Side-chain swaps in a nanobody against a fungal DRBM domain

Target, a DRBM domain-containing protein from Agaricomycetidae: MAVLQRKNRSDALSWNESTGGPGHAPIWTCKCKIEGEVKGVGTAAHKQDARNIAAEEALKALIDSGWS

Starting nanobody, numbered sequentially along the chain: QVQLVESGGALVQPGGSLRLSCAASGFSISLGLMRWYRQAPGKEREWVAGMMIVFSDKSYEDSVKGRFTISRDDARNTVYLQMNSLKPEDTAVYYCNVVSRGNYWGQGTQVTVSS

A model of the two together, with the target as the first chain:
């Protein structure tokens, strides 16, 4: 039961990652989606920086909503 | 009251392995964003690995992919960084960071990879 519950929680998370801006200086936009809804958005020159920003925003949204 | 304590840093030869631990006290890591950072002498602190704990969503900086693995032990309220195939360029102080209700940092643990 506990293992299945954790796998179900991991299935709730998905990502959308894209680049934009001038071709010589791409900017990454990462969106952290929980249960299909965007809960955090990050933009940065490096993808992992953008992902970190998005993850932090999504976490704050989870905490504010009482997710646990 | 709230602490993160890193441990496990050591001097190792190239190709060696280490496991770093980050033990949290005063709060639960279960709904948190866990991250490992490192800072080499004369360089800025850089992100190494992260995990959204509740989702088991792990990510790694490109230079450590396939060599480092982040994990956790909820019962011990602890996060780990398994470092394999270590290289001299991995030499740094490694810091644990947790974002939850607050933003918490540990004191760092020294990893030195040298012949």
């Amino acid at each position: 039961m506990a293992v299945l519950q954790r796998k179900n929680r991991s299935d709730a998370l998905s990502w959308n990652e894209s680049t934009g801006g001038p071709g010589h200086a791409p900017i990454w936009t990462c969106k952290c989606k929980i249960e299909g809804e965007v809960k955090g958005v990050g933009t940065a020159a490096h993808k992992q920086d953008a992902r970190n920003i998005a993850a932090e925003e999504a976490l704050k949204a989870l905490i504010d909503s009482g997710w646990s | 009251q709230v602490q993160l304590v890193e441990s496990g840093g050591a001097l190792v030869q190239p190709g060696g392995s280490l496991r770093l631990s980050c033990a949290a006290s005063g709060f639960s890591i279960s709904l948190g964003l866990m991250r490992w950072y490192r800072q080499a002498p004369g360089k800025e602190r850089e992100w190494v690995a992260g995990m959204m704990i509740v989702f088991s969503d792990k990510s790694y900086e490109d230079s450590v992919k396939g060599r480092f693995t982040i994990s956790r032990d909820d019962a011990r309220n602890t996060v780990y960084l398994q470092m394999n195939s270590l290289k001299p360029e991995d030499t740094a102080v490694y810091y644990c960071n947790v974002v939850s209700r607050g933003n918490y940092w540990g004191q760092g643990t020294q990893v030195t990879v040298s012949s």

All structures and outcomes here come from a prediction model, and real binding may differ.

1. Met52Gln is predicted to bind more weakly than the starting design, which remains the baseline. Met52, in CDR2, rests against Ala55 in a target helix, whereas the mutant cannot be placed reliably. A polar amide probably suits this nonpolar spot poorly.

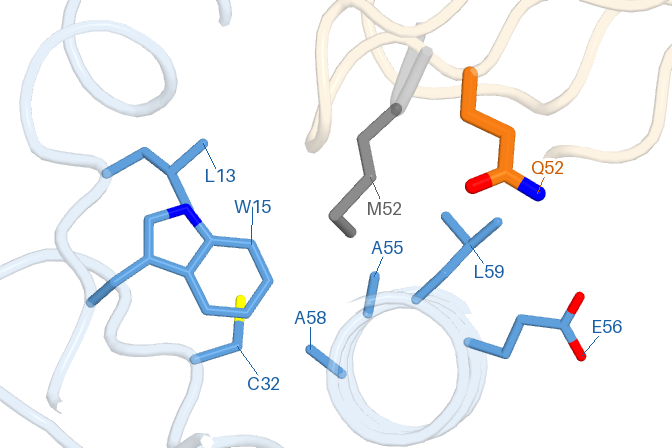
Met52Gln near target Leu13, Ala55 and Leu59, with the old side chain gray, the new one orange and target residues blue. The close-ups each come from a single predicted structure, whose polar contacts are dashed; the text counts only contacts that most of the models share.

2. Ser100Thr is superior by the score and becomes the baseline. This CDR3 residue only grazes the target: Leu59 and Ile63 before, Lys60 and Ile63 after. The benefit may be indirect, since binder Met52 gains target Leu13, Cys32 and Leu59, although framework Trp47 loses target Asn52.

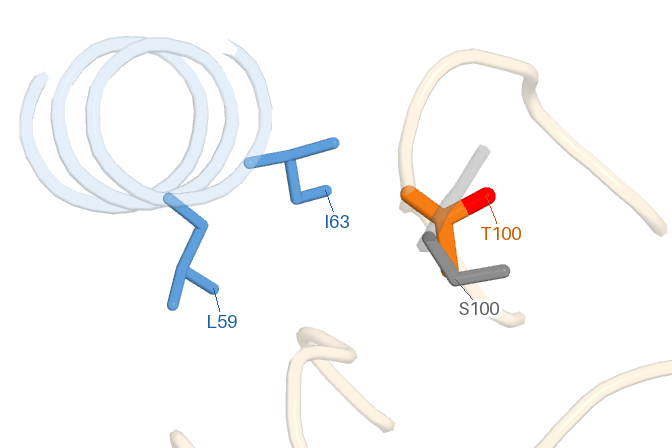
Ser100Thr beside target Leu59 and Ile63.

3. Phe55Tyr is expected to be a weaker binder and is dropped. Phe55, in CDR2, nestles among target Arg9, Leu13, Ile34, Leu62 and Trp67. Tyrosine loses Arg9 and Trp67, and binder Leu31 and Met52 also shed contacts. This largely hydrophobic pocket seems to accommodate the added hydroxyl badly.

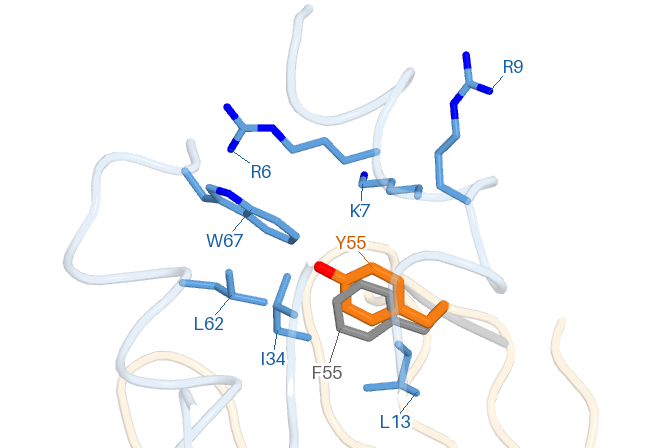
Phe55Tyr among target Arg9, Leu13, Ile34, Leu62 and Trp67.

4. Leu31Asn + Phe55Tyr is inferior by the score, with no dependable binding pose. In the baseline, CDR1 Leu31 covers target Ile63 and Trp67, adjoining the Phe55 pocket. Both swaps add polarity to this patch, but tyrosine is already unfavorable alone, so the asparagine's share is unclear.

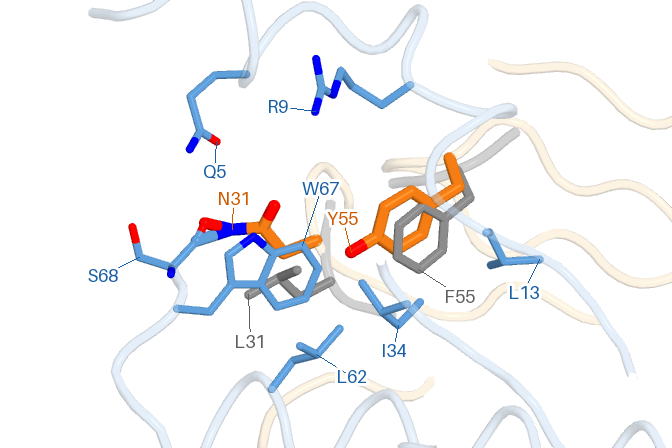
Leu31Asn + Phe55Tyr near target Leu13, Ile34, Leu62 and Trp67.

5. Phe55Lys is predicted to bind far more weakly, and the model settles on no convincing complex. Lysine presumably cannot replace the ring's broad nonpolar surface, and it would bring a positive charge into a pocket bordered by target Arg9.

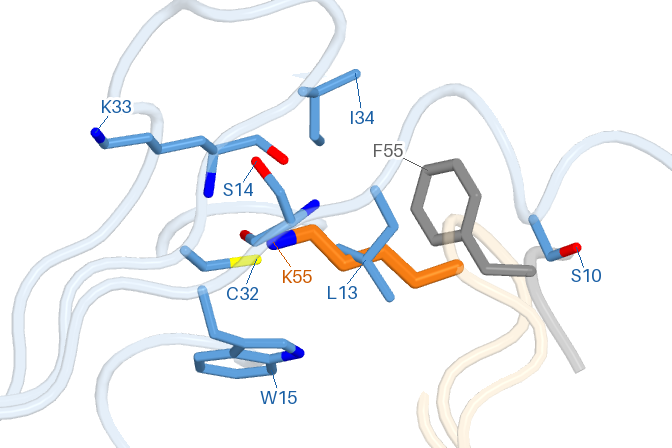
Phe55Lys laid onto the earlier design's pose, near target Leu13, Trp15 and Ile34.

6. With Gly32Ser, the nanobody is expected to be a stronger binder, and the swap is carried forward. Either residue at this CDR1 position merely brushes target Leu59. Elsewhere, binder Asp57 gains a hydrogen bond to target Trp15, binder Leu31 trades target Trp67 for Leu59, and binder Trp47 recovers target Asn52, while binder Met52 loses target Leu13 and Cys32. Replacing a flexible glycine may steady the loop.

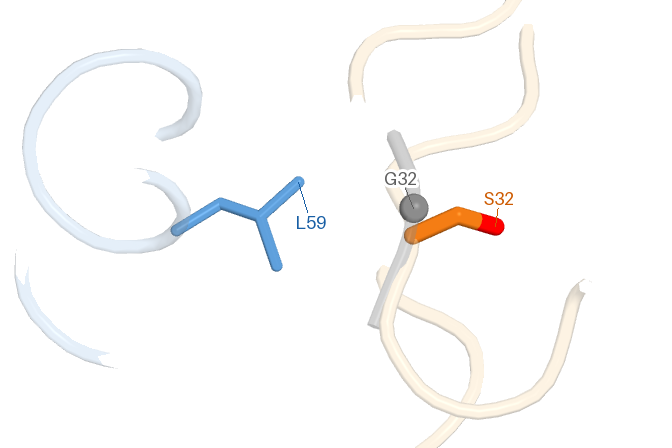
Gly32Ser beside target Leu59.

7. Thr100Tyr is level with the baseline by the score, so threonine stays. The ring packs against target Ile63, which threonine only skims. Binder Leu31 regains target Trp67 while binder Met52 loses target Leu59, and these changes may cancel.

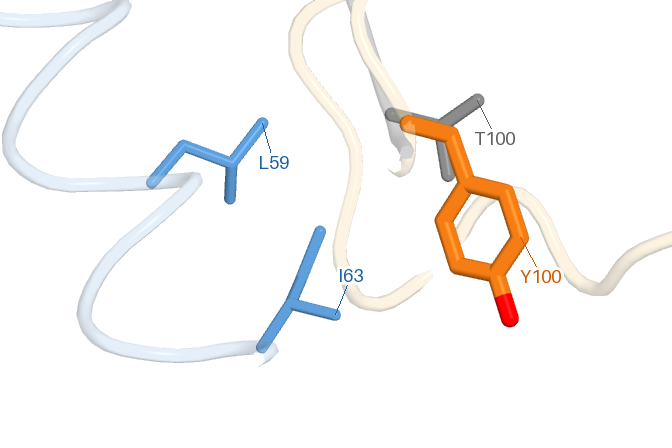
Thr100Tyr beside target Leu59 and Ile63.

8. Ser32Asn + Phe55Met is expected to be a much weaker binder and has no trustworthy pose. Flexible methionine may fill the Phe55 pocket less well than a flat ring, and asparagine may crowd the spot beside target Leu59. Their effects cannot be separated here.

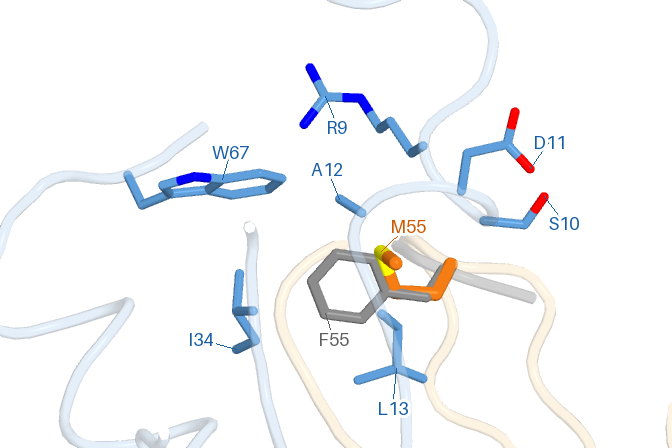
Phe55Met from the double mutant, laid onto the earlier design's pose near target Leu13, Ile34 and Trp67.

9. Ser56Asn leaves predicted binding essentially unchanged and is not kept. Neither residue at this CDR2 position makes lasting contact with the target, which likely explains the indifference.

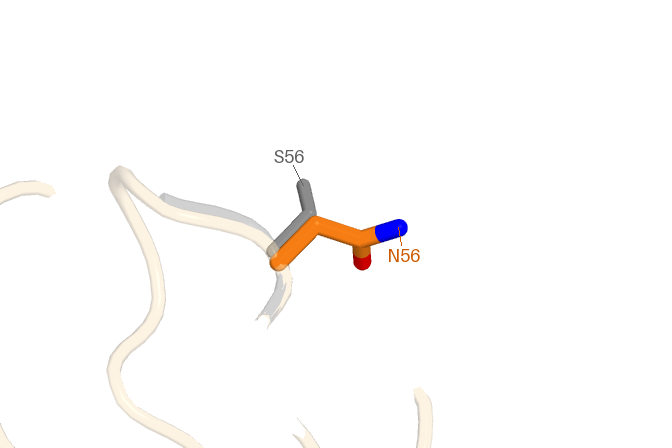
Ser56Asn, with no target residue close enough to draw.

10. Asp57Tyr is inferior by the score. Asp57, in CDR2, touches target Leu13, hydrogen-bonds to Trp15 and forms a salt bridge with Arg51. Tyrosine packs against Leu13 and Trp15 and hydrogen-bonds to Arg51. That apparently does not repay the loss of the charge pair and the bond to Trp15, so aspartate stays.

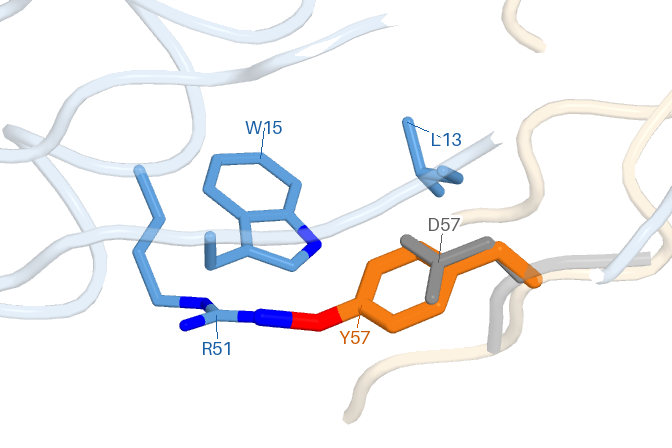
Asp57Tyr with target Leu13, Trp15 and Arg51.

11. Ser59Asn is predicted to bind about as tightly as the baseline, which stands. The CDR2 serine lies just within reach of target Gln48 and Arg51, while asparagine packs against Arg51 and hydrogen-bonds to it. The new bond brings no clear benefit, perhaps because it only replaces bonds to water.

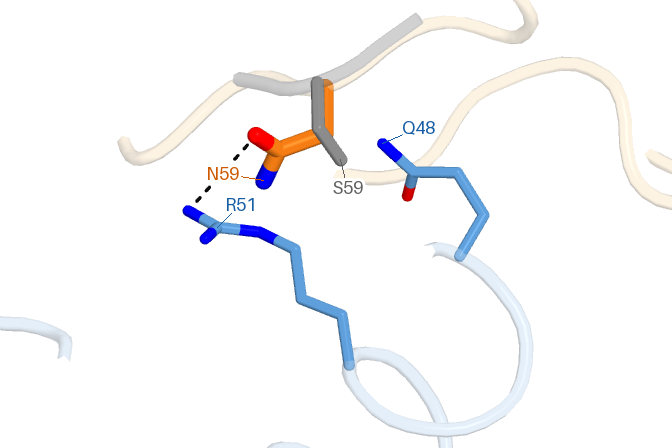
Ser59Asn near target Gln48 and Arg51.

12. Leu33Arg is far inferior by the score. Leu33, in CDR1, lies against the target helix at Ala55 and Glu56, and the mutant finds no reliable placement. Despite the nearby glutamate, arginine is probably too long and polar for this spot, and binder Arg35 already pairs with that charge.

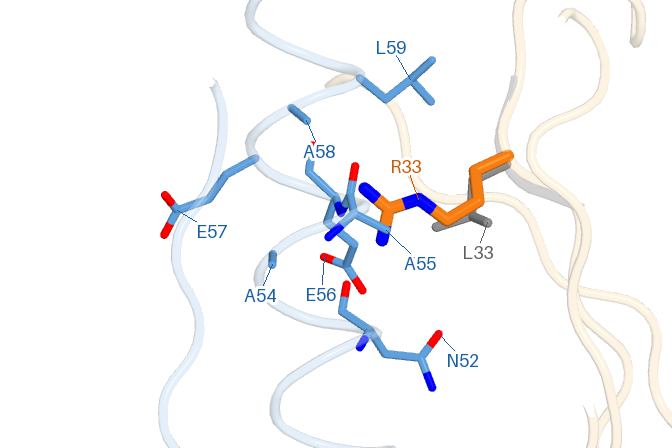
Leu33Arg laid onto the earlier design's pose, near target Asn52, Ala55, Glu56 and Leu59.

13. For Val54Arg + Phe55Leu, the prediction is weaker binding. Val54, in CDR2, packs against target Arg9 and Trp67, whereas arginine hydrogen-bonds to the backbone of target Ser68. Leucine keeps target Leu13, Ile34 and Trp67 but loses Arg9 and Leu62, and binder Asp57 loses its bond to target Trp15. An underfilled pocket is plausible, though either swap could be responsible.

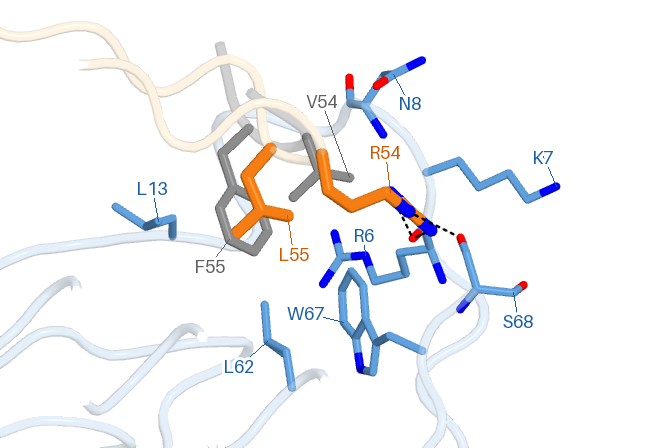
Val54Arg + Phe55Leu near target Leu13, Leu62, Trp67 and Ser68.

14. Leu31Arg + Ser32Asn is predicted to bind much more weakly. Arginine leaves target Leu59 and Ile63 for Ser68, while asparagine, like serine, hardly meets Leu59. Binder Leu33 also shifts from target Ala55 and Glu56 to Asn52. CDR1 seems to lose its seat on the helix. Both mutants containing Asn32 fare very poorly, but neither isolates that swap.

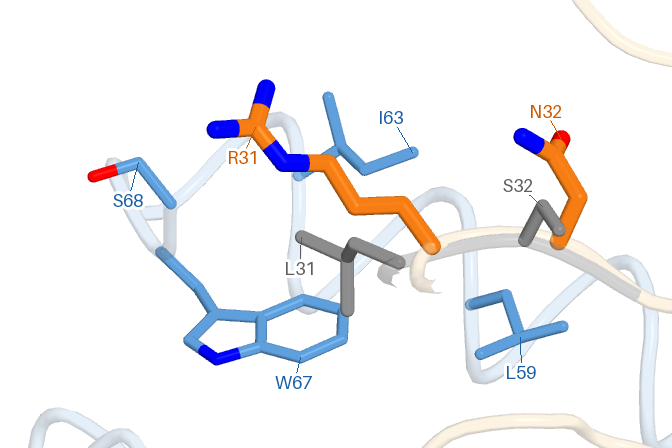
Leu31Arg + Ser32Asn near target Leu59, Ile63, Trp67 and Ser68.

15. Asp57Leu is expected to be a far weaker binder. Leucine packs against target Leu13 and Trp15 but forfeits both the hydrogen bond to Trp15 and the salt bridge to Arg51. The order of aspartate, then tyrosine, then leucine suggests that target Arg51 needs a polar partner, preferably a charged one.

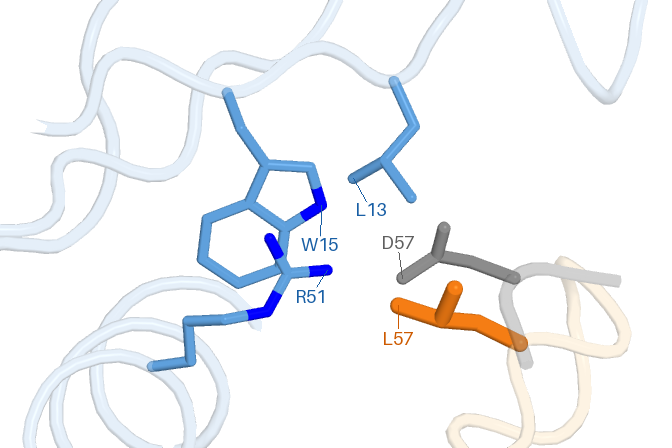
Asp57Leu with target Leu13, Trp15 and Arg51.

16. Leu31Val roughly ties with the baseline by the score, and leucine is retained. Valine touches target Trp67 and Ser68 in place of Leu59 and Ile63. The position appears to tolerate a smaller hydrophobic side chain with different packing partners.

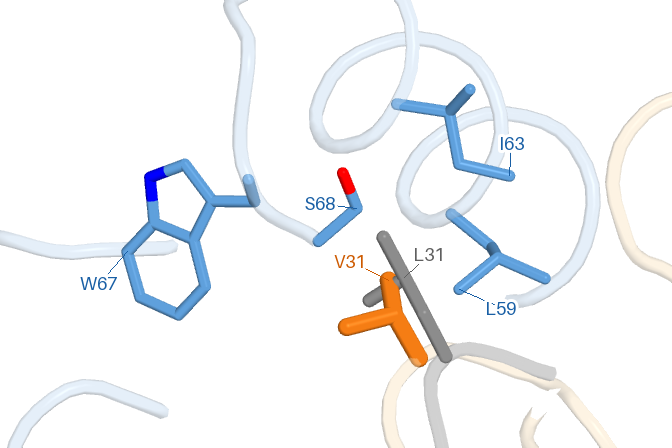
Leu31Val near target Leu59, Ile63, Trp67 and Ser68.

17. Ser30Thr + Val54Gln is predicted to bind more tightly, and both swaps enter the baseline. CDR1 position 30 has no persistent target contact before or after. Gln54 gives up valine's contact with target Trp67, still packs against Arg9 and adds a backbone-to-backbone hydrogen bond with it. Binder Leu31 picks up target Trp67. The new bond may anchor CDR2, but neither swap is tested alone.

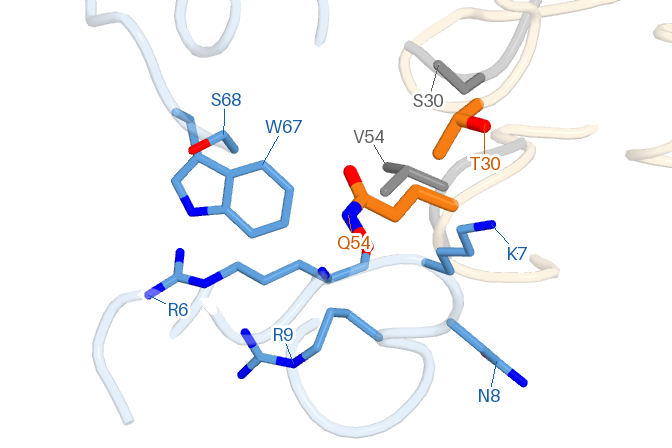
Ser30Thr + Val54Gln near target Arg9 and Trp67.

18. Met52Ile is inferior by the score and is dropped. Methionine spans target Leu13, Ala55 and Leu59, but isoleucine misses Leu59, and binder Gln54 stops packing against target Arg9. Taken with the glutamine result, this suggests the site needs both reach and nonpolar character.

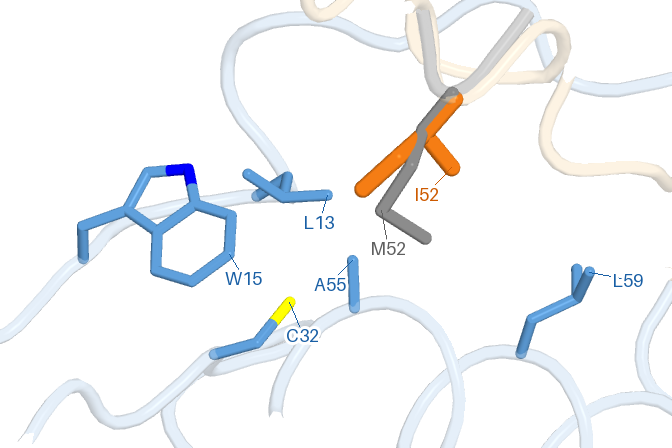
Met52Ile among target Leu13, Ala55 and Leu59.

The best design is mutant 17, which carries Ser30Thr + Gly32Ser + Val54Gln + Ser100Thr. It is far superior to the starting design by the score, though its modelled interface is only moderately certain.

Final sequence: QVQLVESGGALVQPGGSLRLSCAASGFSITLSLMRWYRQAPGKEREWVAGMMIQFSDKSYEDSVKGRFTISRDDARNTVYLQMNSLKPEDTAVYYCNVVTRGNYWGQGTQVTVSS

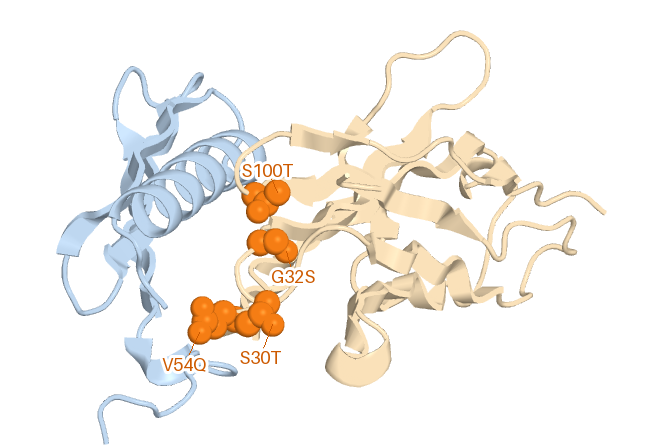
The final complex, with the target pale blue, the binder pale orange and side chains that differ from the start as orange spheres.

The predictions favor a hydrophobic center flanked by charge pairs. Binder position 55 prefers phenylalanine, set among target Arg9, Ala12, Leu13, Ile34, Leu62 and Trp67. Position 52 prefers long, nonpolar methionine. Leu33 and an aliphatic residue at 31 cover the target helix and nearby Trp67. Position 57 favors aspartate, facing target Arg51 and Trp15. Binder Arg35 pairs with target Glu56, and binder Trp47, Val99 and Arg101 add packing along the helix, though these four are never varied.

The predicted gains come around this center, from serine at binder position 32, threonine at 100, and glutamine at 54 together with threonine at 30. Asparagine at 56 or 59 makes little difference. The predictions argue against polar or charged swaps at 33, 52 and 55, branched isoleucine at 52, and trading the charge at 57 for more packing. Polar residues at 31 and asparagine at 32 are also suspect, but only on the evidence of double mutants.